The target is a transposase from Paenibacillus.

Target sequence: MKNHIRVNGRLLQTNKKFSALKLRQKEWIASLLRSKTISLMLEHQRQLKRPEREWILQETLFAIEQKGIWIPDCEVSRYYDSKVQQYYKSFYKQQALSEDNSSSN

Starting minibinder: QEMSDEELKAKAKAMIEALKKGDDDEFKRLFEEILGGNASEQDYELFKEVLQEFKNADDDAMEILVQFVKMVRAAKERQAQQQQQQ

The two are predicted to dock like this:
Amino acid sequence: MKNHIRVNGRLLQTNKKFSALKLRQKEWIASLLRSKTISLMLEHQRQLKRPEREWILQETLFAIEQKGIWIPDCEVSRYYDSKVQQYYKSFYKQQALSEDNSSSN
Amino acid sequence: QEMSDEELKAKAKAMIEALKKGDDDEFKRLFEEILGGNASEQDYELFKEVLQEFKNADDDAMEILVQFVKMVRAAKERQAQQQQQQ
Repeated sequence: MKNHIRVNGRLLQTNKKFSALKLRQKEWIASLLRSKTISLMLEHQRQLKRPEREWILQETLFAIEQKGIWIPDCEVSRYYDSKVQQYYKSFYKQQALSEDNSSSN
Repeated sequence: QEMSDEELKAKAKAMIEALKKGDDDEFKRLFEEILGGNASEQDYELFKEVLQEFKNADDDAMEILVQFVKMVRAAKERQAQQQQQQ
């Protein structure tokens, strides 16, 4: 059977896309990635560096496995890469507003 | 001293209820109880933005929220110590 592997008696689709997950699964993963990313940016007061993003990704992949959700690791990584810039924009928007207020008065 | 996981969960749930009611004063009071005086207005607005996504959270999502609250508390406590250096 093409595009499948068998792990512990389960037949897992190797080409499964993030978009093929159930809505609740997608929302849960998105919440987890966003929460971890924003909390770490609040700590460092800057966007995250590659090791920090990889750490968040690995923690998220572990949580996905513990939930029994099947999705290839690369699909979660691609999803995270597509969203992380949005989280950075929110952080820098608030930072820029704070800095600009000092010169307008 | 330190706030227990049970206390944090209760306060996080109370914050979600405040968001649902539109009770901004109660939300801010709870935020300040959780983070003390260590949080900036930027922190508050980002924190509030994240919590908006938990309004309809199930038990699994509530665990993510509690983890988020714990991480932000730890980050702000470290920043407060750094600012108090002599």

All structures and binding changes here come from computation on predicted interfaces, not from measurement.

In the variant with D60S and A75F, the binder's predicted hold on the target is much weaker. In the starting design, D60 forms a salt bridge with target K67 and A75 rests against target E43, both from helix 4. The variant cannot be placed reliably on the target. Lost charge or added bulk could be responsible, and the starting design remains the parent for further substitutions.

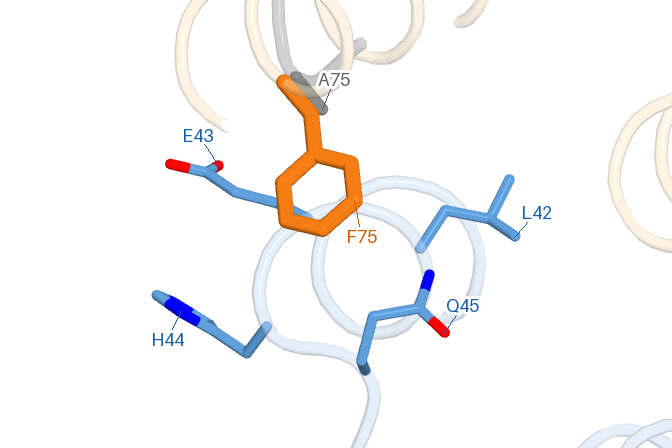
A75F overlaid on the parent's pose near target L42, E43, H44 and Q45, with the old side chain gray, the new one orange and target residues blue. Throughout, dashed lines are the polar contacts of just the one model drawn; the text counts only contacts that most of the models share.

Compared with the parent, the binder carrying F68M shows a large loss of predicted affinity. The F68 ring in helix 4 lies across S35, I38 and S39 of a target helix, and with methionine no dependable binding mode emerges. A flexible chain probably replaces that broad, rigid surface poorly, so F68 stays.

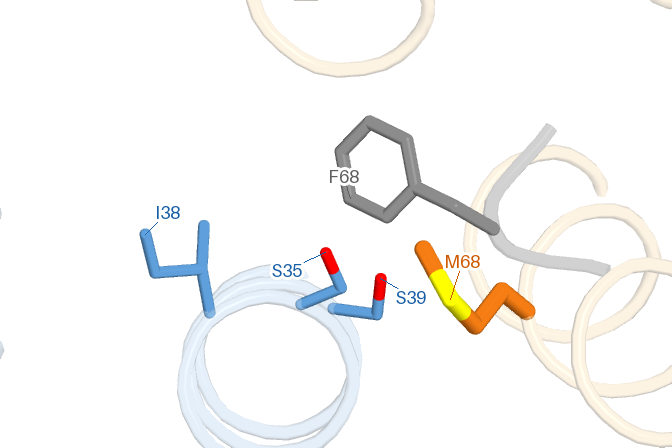
F68M beside target S35, I38 and S39.

If V50E and E53V are introduced, binding is expected to weaken. In the parent's helix 3, V50 touches target I38 and E53 pairs with target R34. The substitutions put a charge at a hydrophobic contact and remove one from a salt bridge. Either mismatch could matter, but the variant's placement is uncertain. Neither is kept.

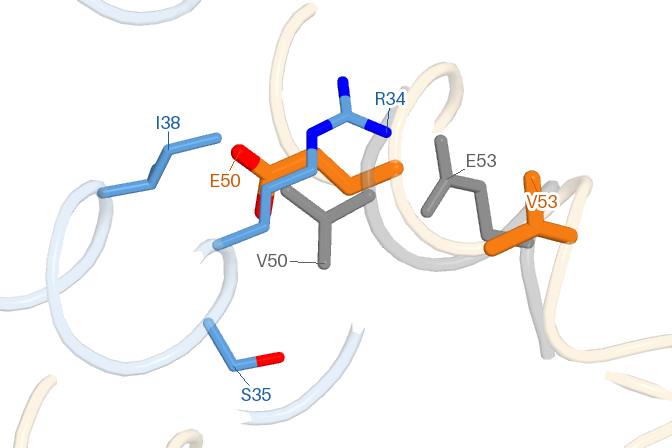
V50E and E53V overlaid on the parent's pose, with target R34, S35 and I38.

Modelled binding after E53D is much stronger. Aspartate keeps the salt bridge to target R34 but no longer lies against the arginine as glutamate does. Meanwhile, binder loop residue D58 gains close contact with target R24. The shorter acid may let the binder settle more favorably while preserving the charge pair. This variant becomes the parent.

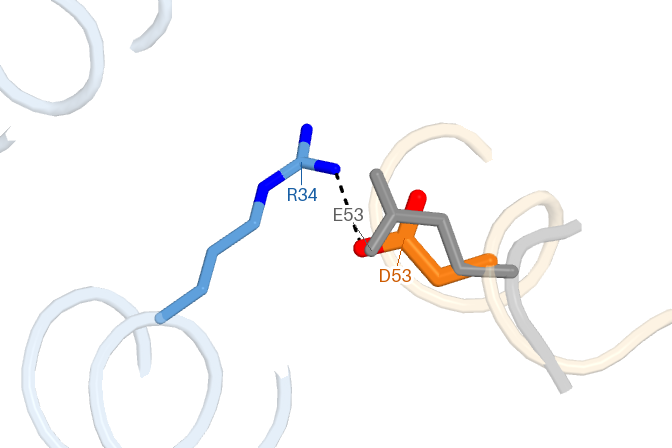
E53D next to target R34.

With V72A and A75L, the binder's computed hold on the target is far weaker. In helix 4 of the parent, V72 sits against target S39 and L42, and A75 against target E43. The variant has no well-defined bound arrangement. Alanine may leave a gap at 72, or leucine may crowd the interface at 75. Both substitutions are dropped.

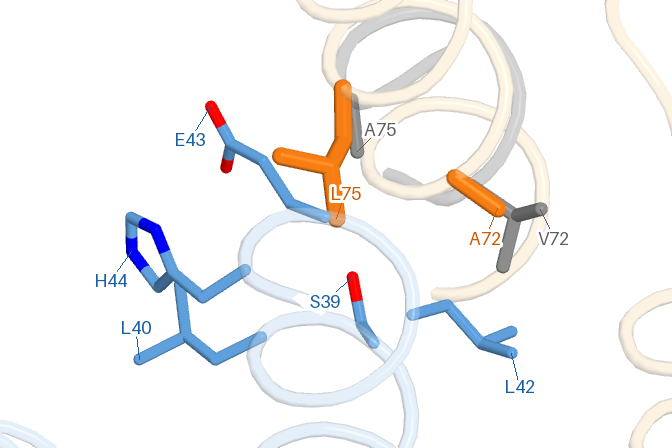
V72A and A75L superimposed on the parent's pose, near target S39, L42 and E43.

Relative to the parent, the binder carrying I64Y and K76I in helix 4 shows a steep loss of predicted affinity. I64 contacts target W28, S31 and L32, whereas tyrosine keeps only W28 and L32. K76 donates a hydrogen bond to the backbone of target L42, while isoleucine finds no lasting partner. Binder D53 and F54 gain contacts with target S31 and S35, respectively, but binder Q42 loses target F91 and binder D58 no longer presses against target R24. The larger ring, the missing hydrogen bond or both may shift the binder, and the parent is retained.

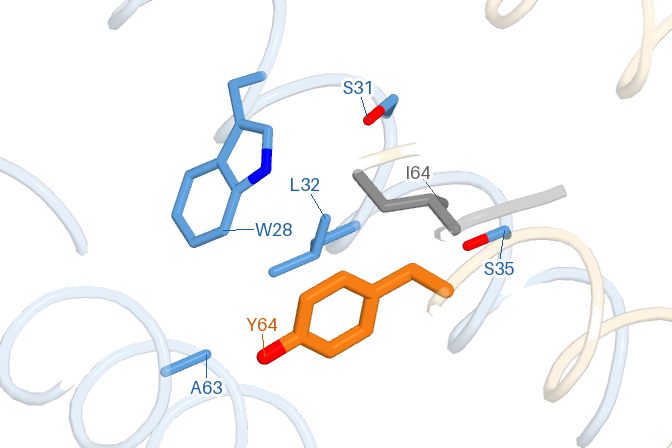
I64Y among target W28, S31, L32, S35 and A63.

If L46S and D58M are introduced, binding is predicted to weaken sharply. L46 in helix 3 nestles among target L42, S90, F91 and Q94, and D58 forms a salt bridge with target R24. The variant yields no trustworthy complex. Serine gives up hydrophobic surface and methionine gives up charge, so either is a plausible cause. Neither is carried forward.

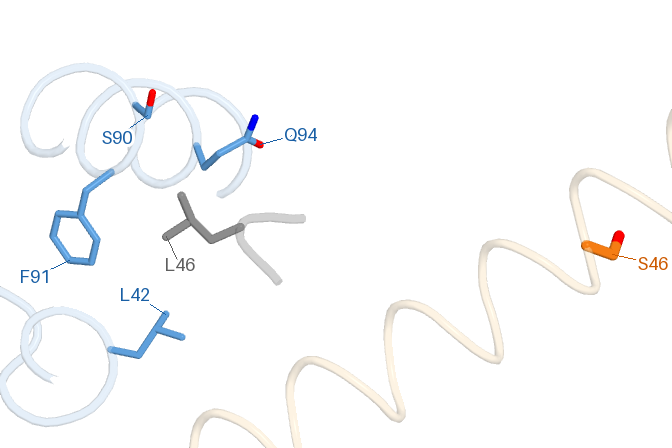
L46S overlaid on the parent's pose, with target L42, S90, F91 and Q94.

Computed binding after E49D is much weaker. This helix 3 position keeps its salt bridge to target R34, and binder L46 gains contact with target I38. However, binder Q42 and K76 lose their hydrogen bonds to the backbones of target F91 and L42. Reaching the arginine with a shorter acid may pull the binder out of register, although the same shortening is favored at 53. E49 stays.

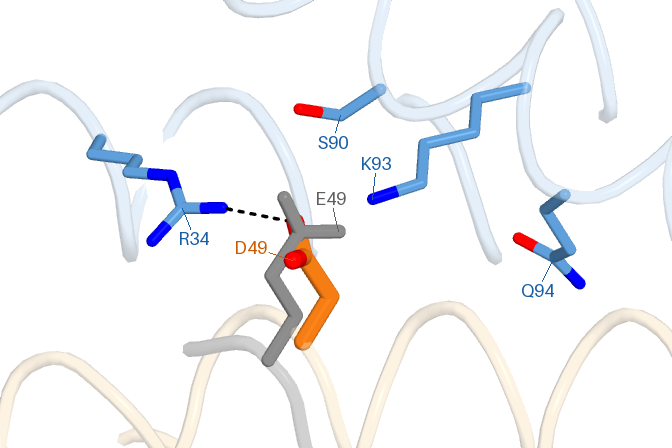
E49D with target R34, S90, K93 and Q94.

In the V72T variant, the binder's modelled grip is much weaker. Valine fits against target S39 and L42, while threonine only grazes them. The two side chains are similar in size and shape, which suggests that this site needs the nonpolar methyl that threonine trades for a hydroxyl. That also fits the earlier variant containing V72A. The parent keeps V72.

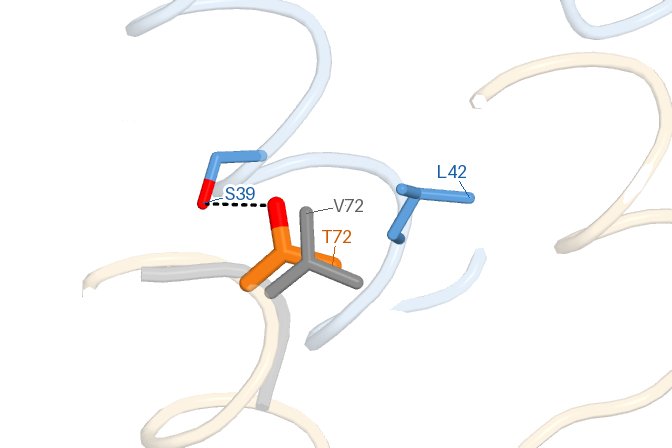
V72T facing target S39 and L42.

Against the parent, the binder carrying E49L and D60E shows a large drop in expected affinity. Leucine still touches target R34 but cannot form the salt bridge. Glutamate at 60 preserves the charge pair with target K67 but lacks aspartate's snug contact, and binder D58 loses its close fit against target R24. The effects of the two substitutions cannot be separated, and both are discarded.

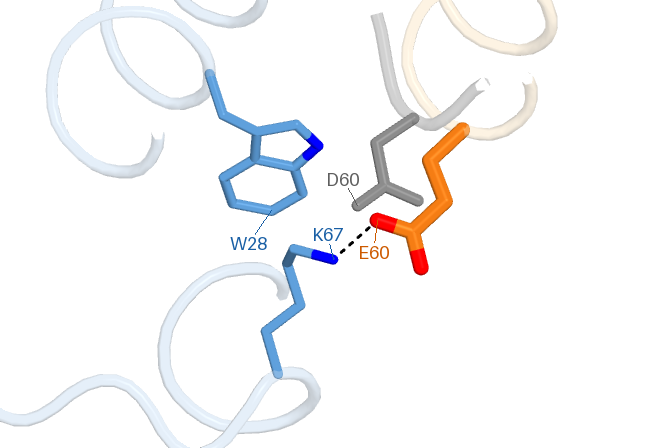
D60E near target W28 and K67.

If D60S and F68L are introduced, predicted binding falls steeply. The parent's D60 pairs with target K67, and its F68 covers target S35, I38 and S39. No reliable docking arrangement appears for the variant. Leucine may share methionine's shortcoming at 68, but D60S has also appeared in an unfavorable pair and could contribute. The parent is unchanged.

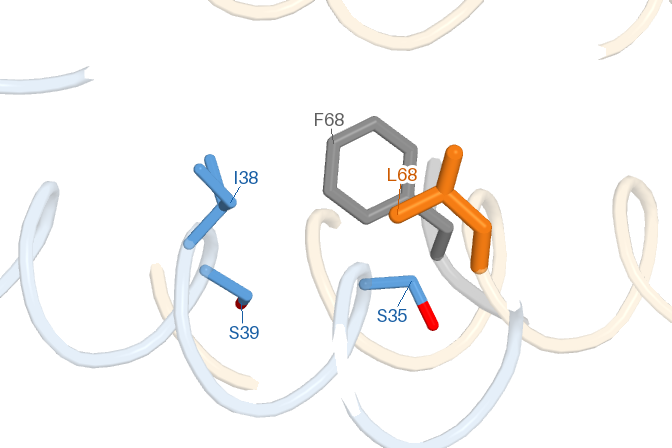
F68L beside target S35, I38 and S39.

Binding after D58E and F68W is predicted to be far weaker. Both substitutions conserve chemistry while adding size, at the salt bridge with target R24 and at the patch formed by target S35, I38 and S39. The bound geometry is too uncertain to read new contacts, so poor fit at one or both sites is only an inference. Neither is kept.

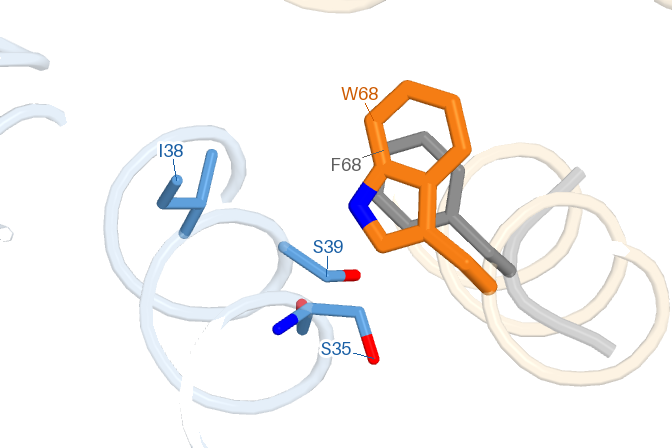
F68W with target S35, I38 and S39.

In the variant with L46V and I64V, the binder's predicted hold on the target is much stronger. V46 keeps the hydrophobic partners, target L42 and F91, and releases target S90 and Q94. V64 retains target W28, S31 and L32. Along helix 3, binder E45 now meets target S98 and binder E49 meets target Q94, while binder Q42 leaves target F91 and Q94. Slightly smaller nonpolar side chains may let the helices seat better, though neither substitution can be credited alone. This variant, which also carries E53D, becomes the parent.

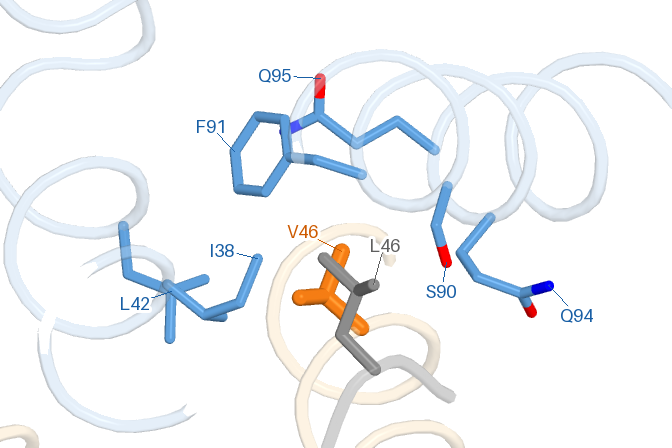
L46V among target I38, L42, S90, F91, Q94 and Q95.

Compared with the parent, the binder carrying E45H shows essentially no change in computed affinity. Like glutamate, histidine touches target Q94 and S98 from helix 3, and it also reaches target L97. Binder D60 gains a salt bridge to target R24. The added contacts bring no clear benefit, so E45 remains.

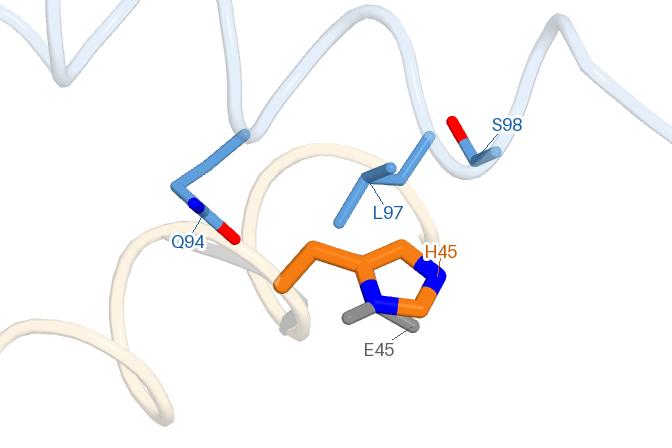
E45H alongside target Q94, L97 and S98.

If V50E is introduced alone, binding is expected to weaken greatly. Glutamate abandons valine's contact with target I38 and forms a salt bridge with target R34. Binder D60 and E63 gain salt bridges to target R24 and K67, and binder M71 reaches target S35, while binder F54 loses target S31. The new charge pairs apparently cannot make up for the lost nonpolar contact, consistent with the earlier variant containing V50E. The parent keeps V50.

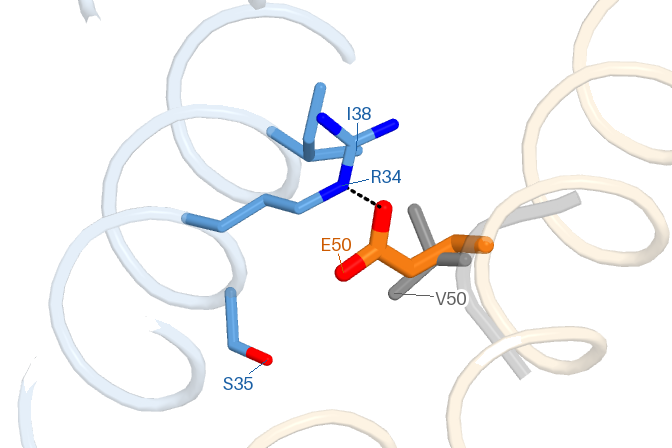
V50E near target R34, S35 and I38.

Modelled binding after Q42G is about the same. Q42 in helix 3 leans on target Q95. Glycine instead makes a backbone hydrogen bond to target S98, and binder V46 picks up target Q95. These contacts may offset the missing side chain, and the parent is retained.

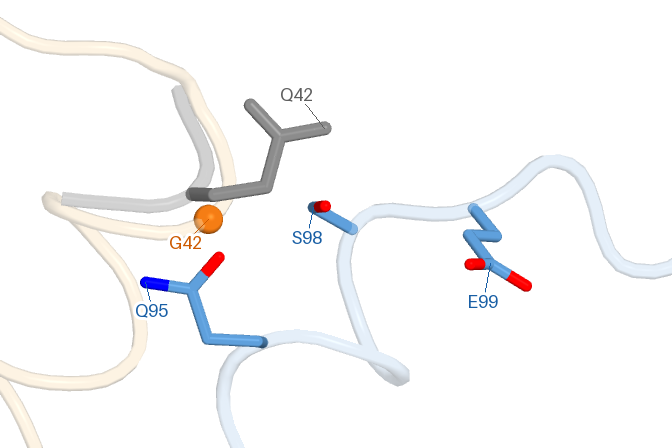
Q42G with target Q95, S98 and E99.

The best design overall carries L46V, E53D and I64V, and is predicted to bind much more strongly than the start.

Final sequence: QEMSDEELKAKAKAMIEALKKGDDDEFKRLFEEILGGNASEQDYEVFKEVLQDFKNADDDAMEVLVQFVKMVRAAKERQAQQQQQQ

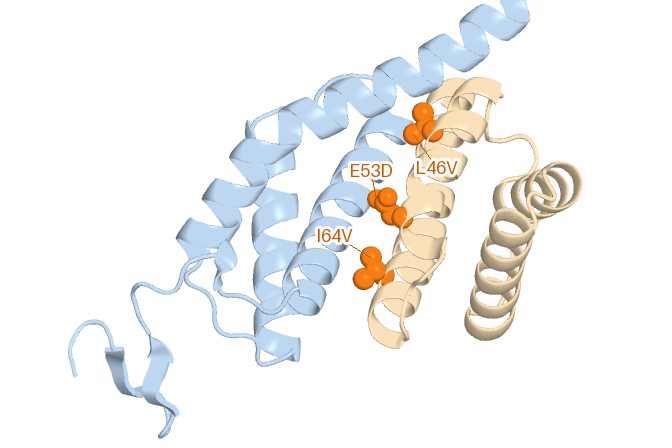
The final complex, with the target pale blue, the binder pale orange and the side chains changed by L46V, E53D and I64V as orange spheres.

The predictions favor a closely fitted nonpolar core on binder helices 3 and 4. V46 meets target L42 and F91, V50 meets target I38, and V64 meets target W28, S31 and L32. F68 spans target S35, I38 and S39, and V72 covers target S39 and L42. Valines are favored as a pair at 46 and 64, and phenylalanine fares best among the residues tried at 68, although only methionine is tested alone.

Around this core, the predictions favor acids of suitable length: aspartate at 53 for target R34, and glutamate at 49, which ends up against target Q94. Binder D58 and D60 pair with target R24 and K67, binder A75 sits against target E43, and binder K76 bonds to the backbone of target L42, but the case for keeping these rests on paired substitutions. Binder positions 42 and 45 tolerate the changes tried. The modelled interface disfavors polar or charged side chains in the core, and probably extra bulk there too, and an added salt bridge is no assurance of better predicted binding.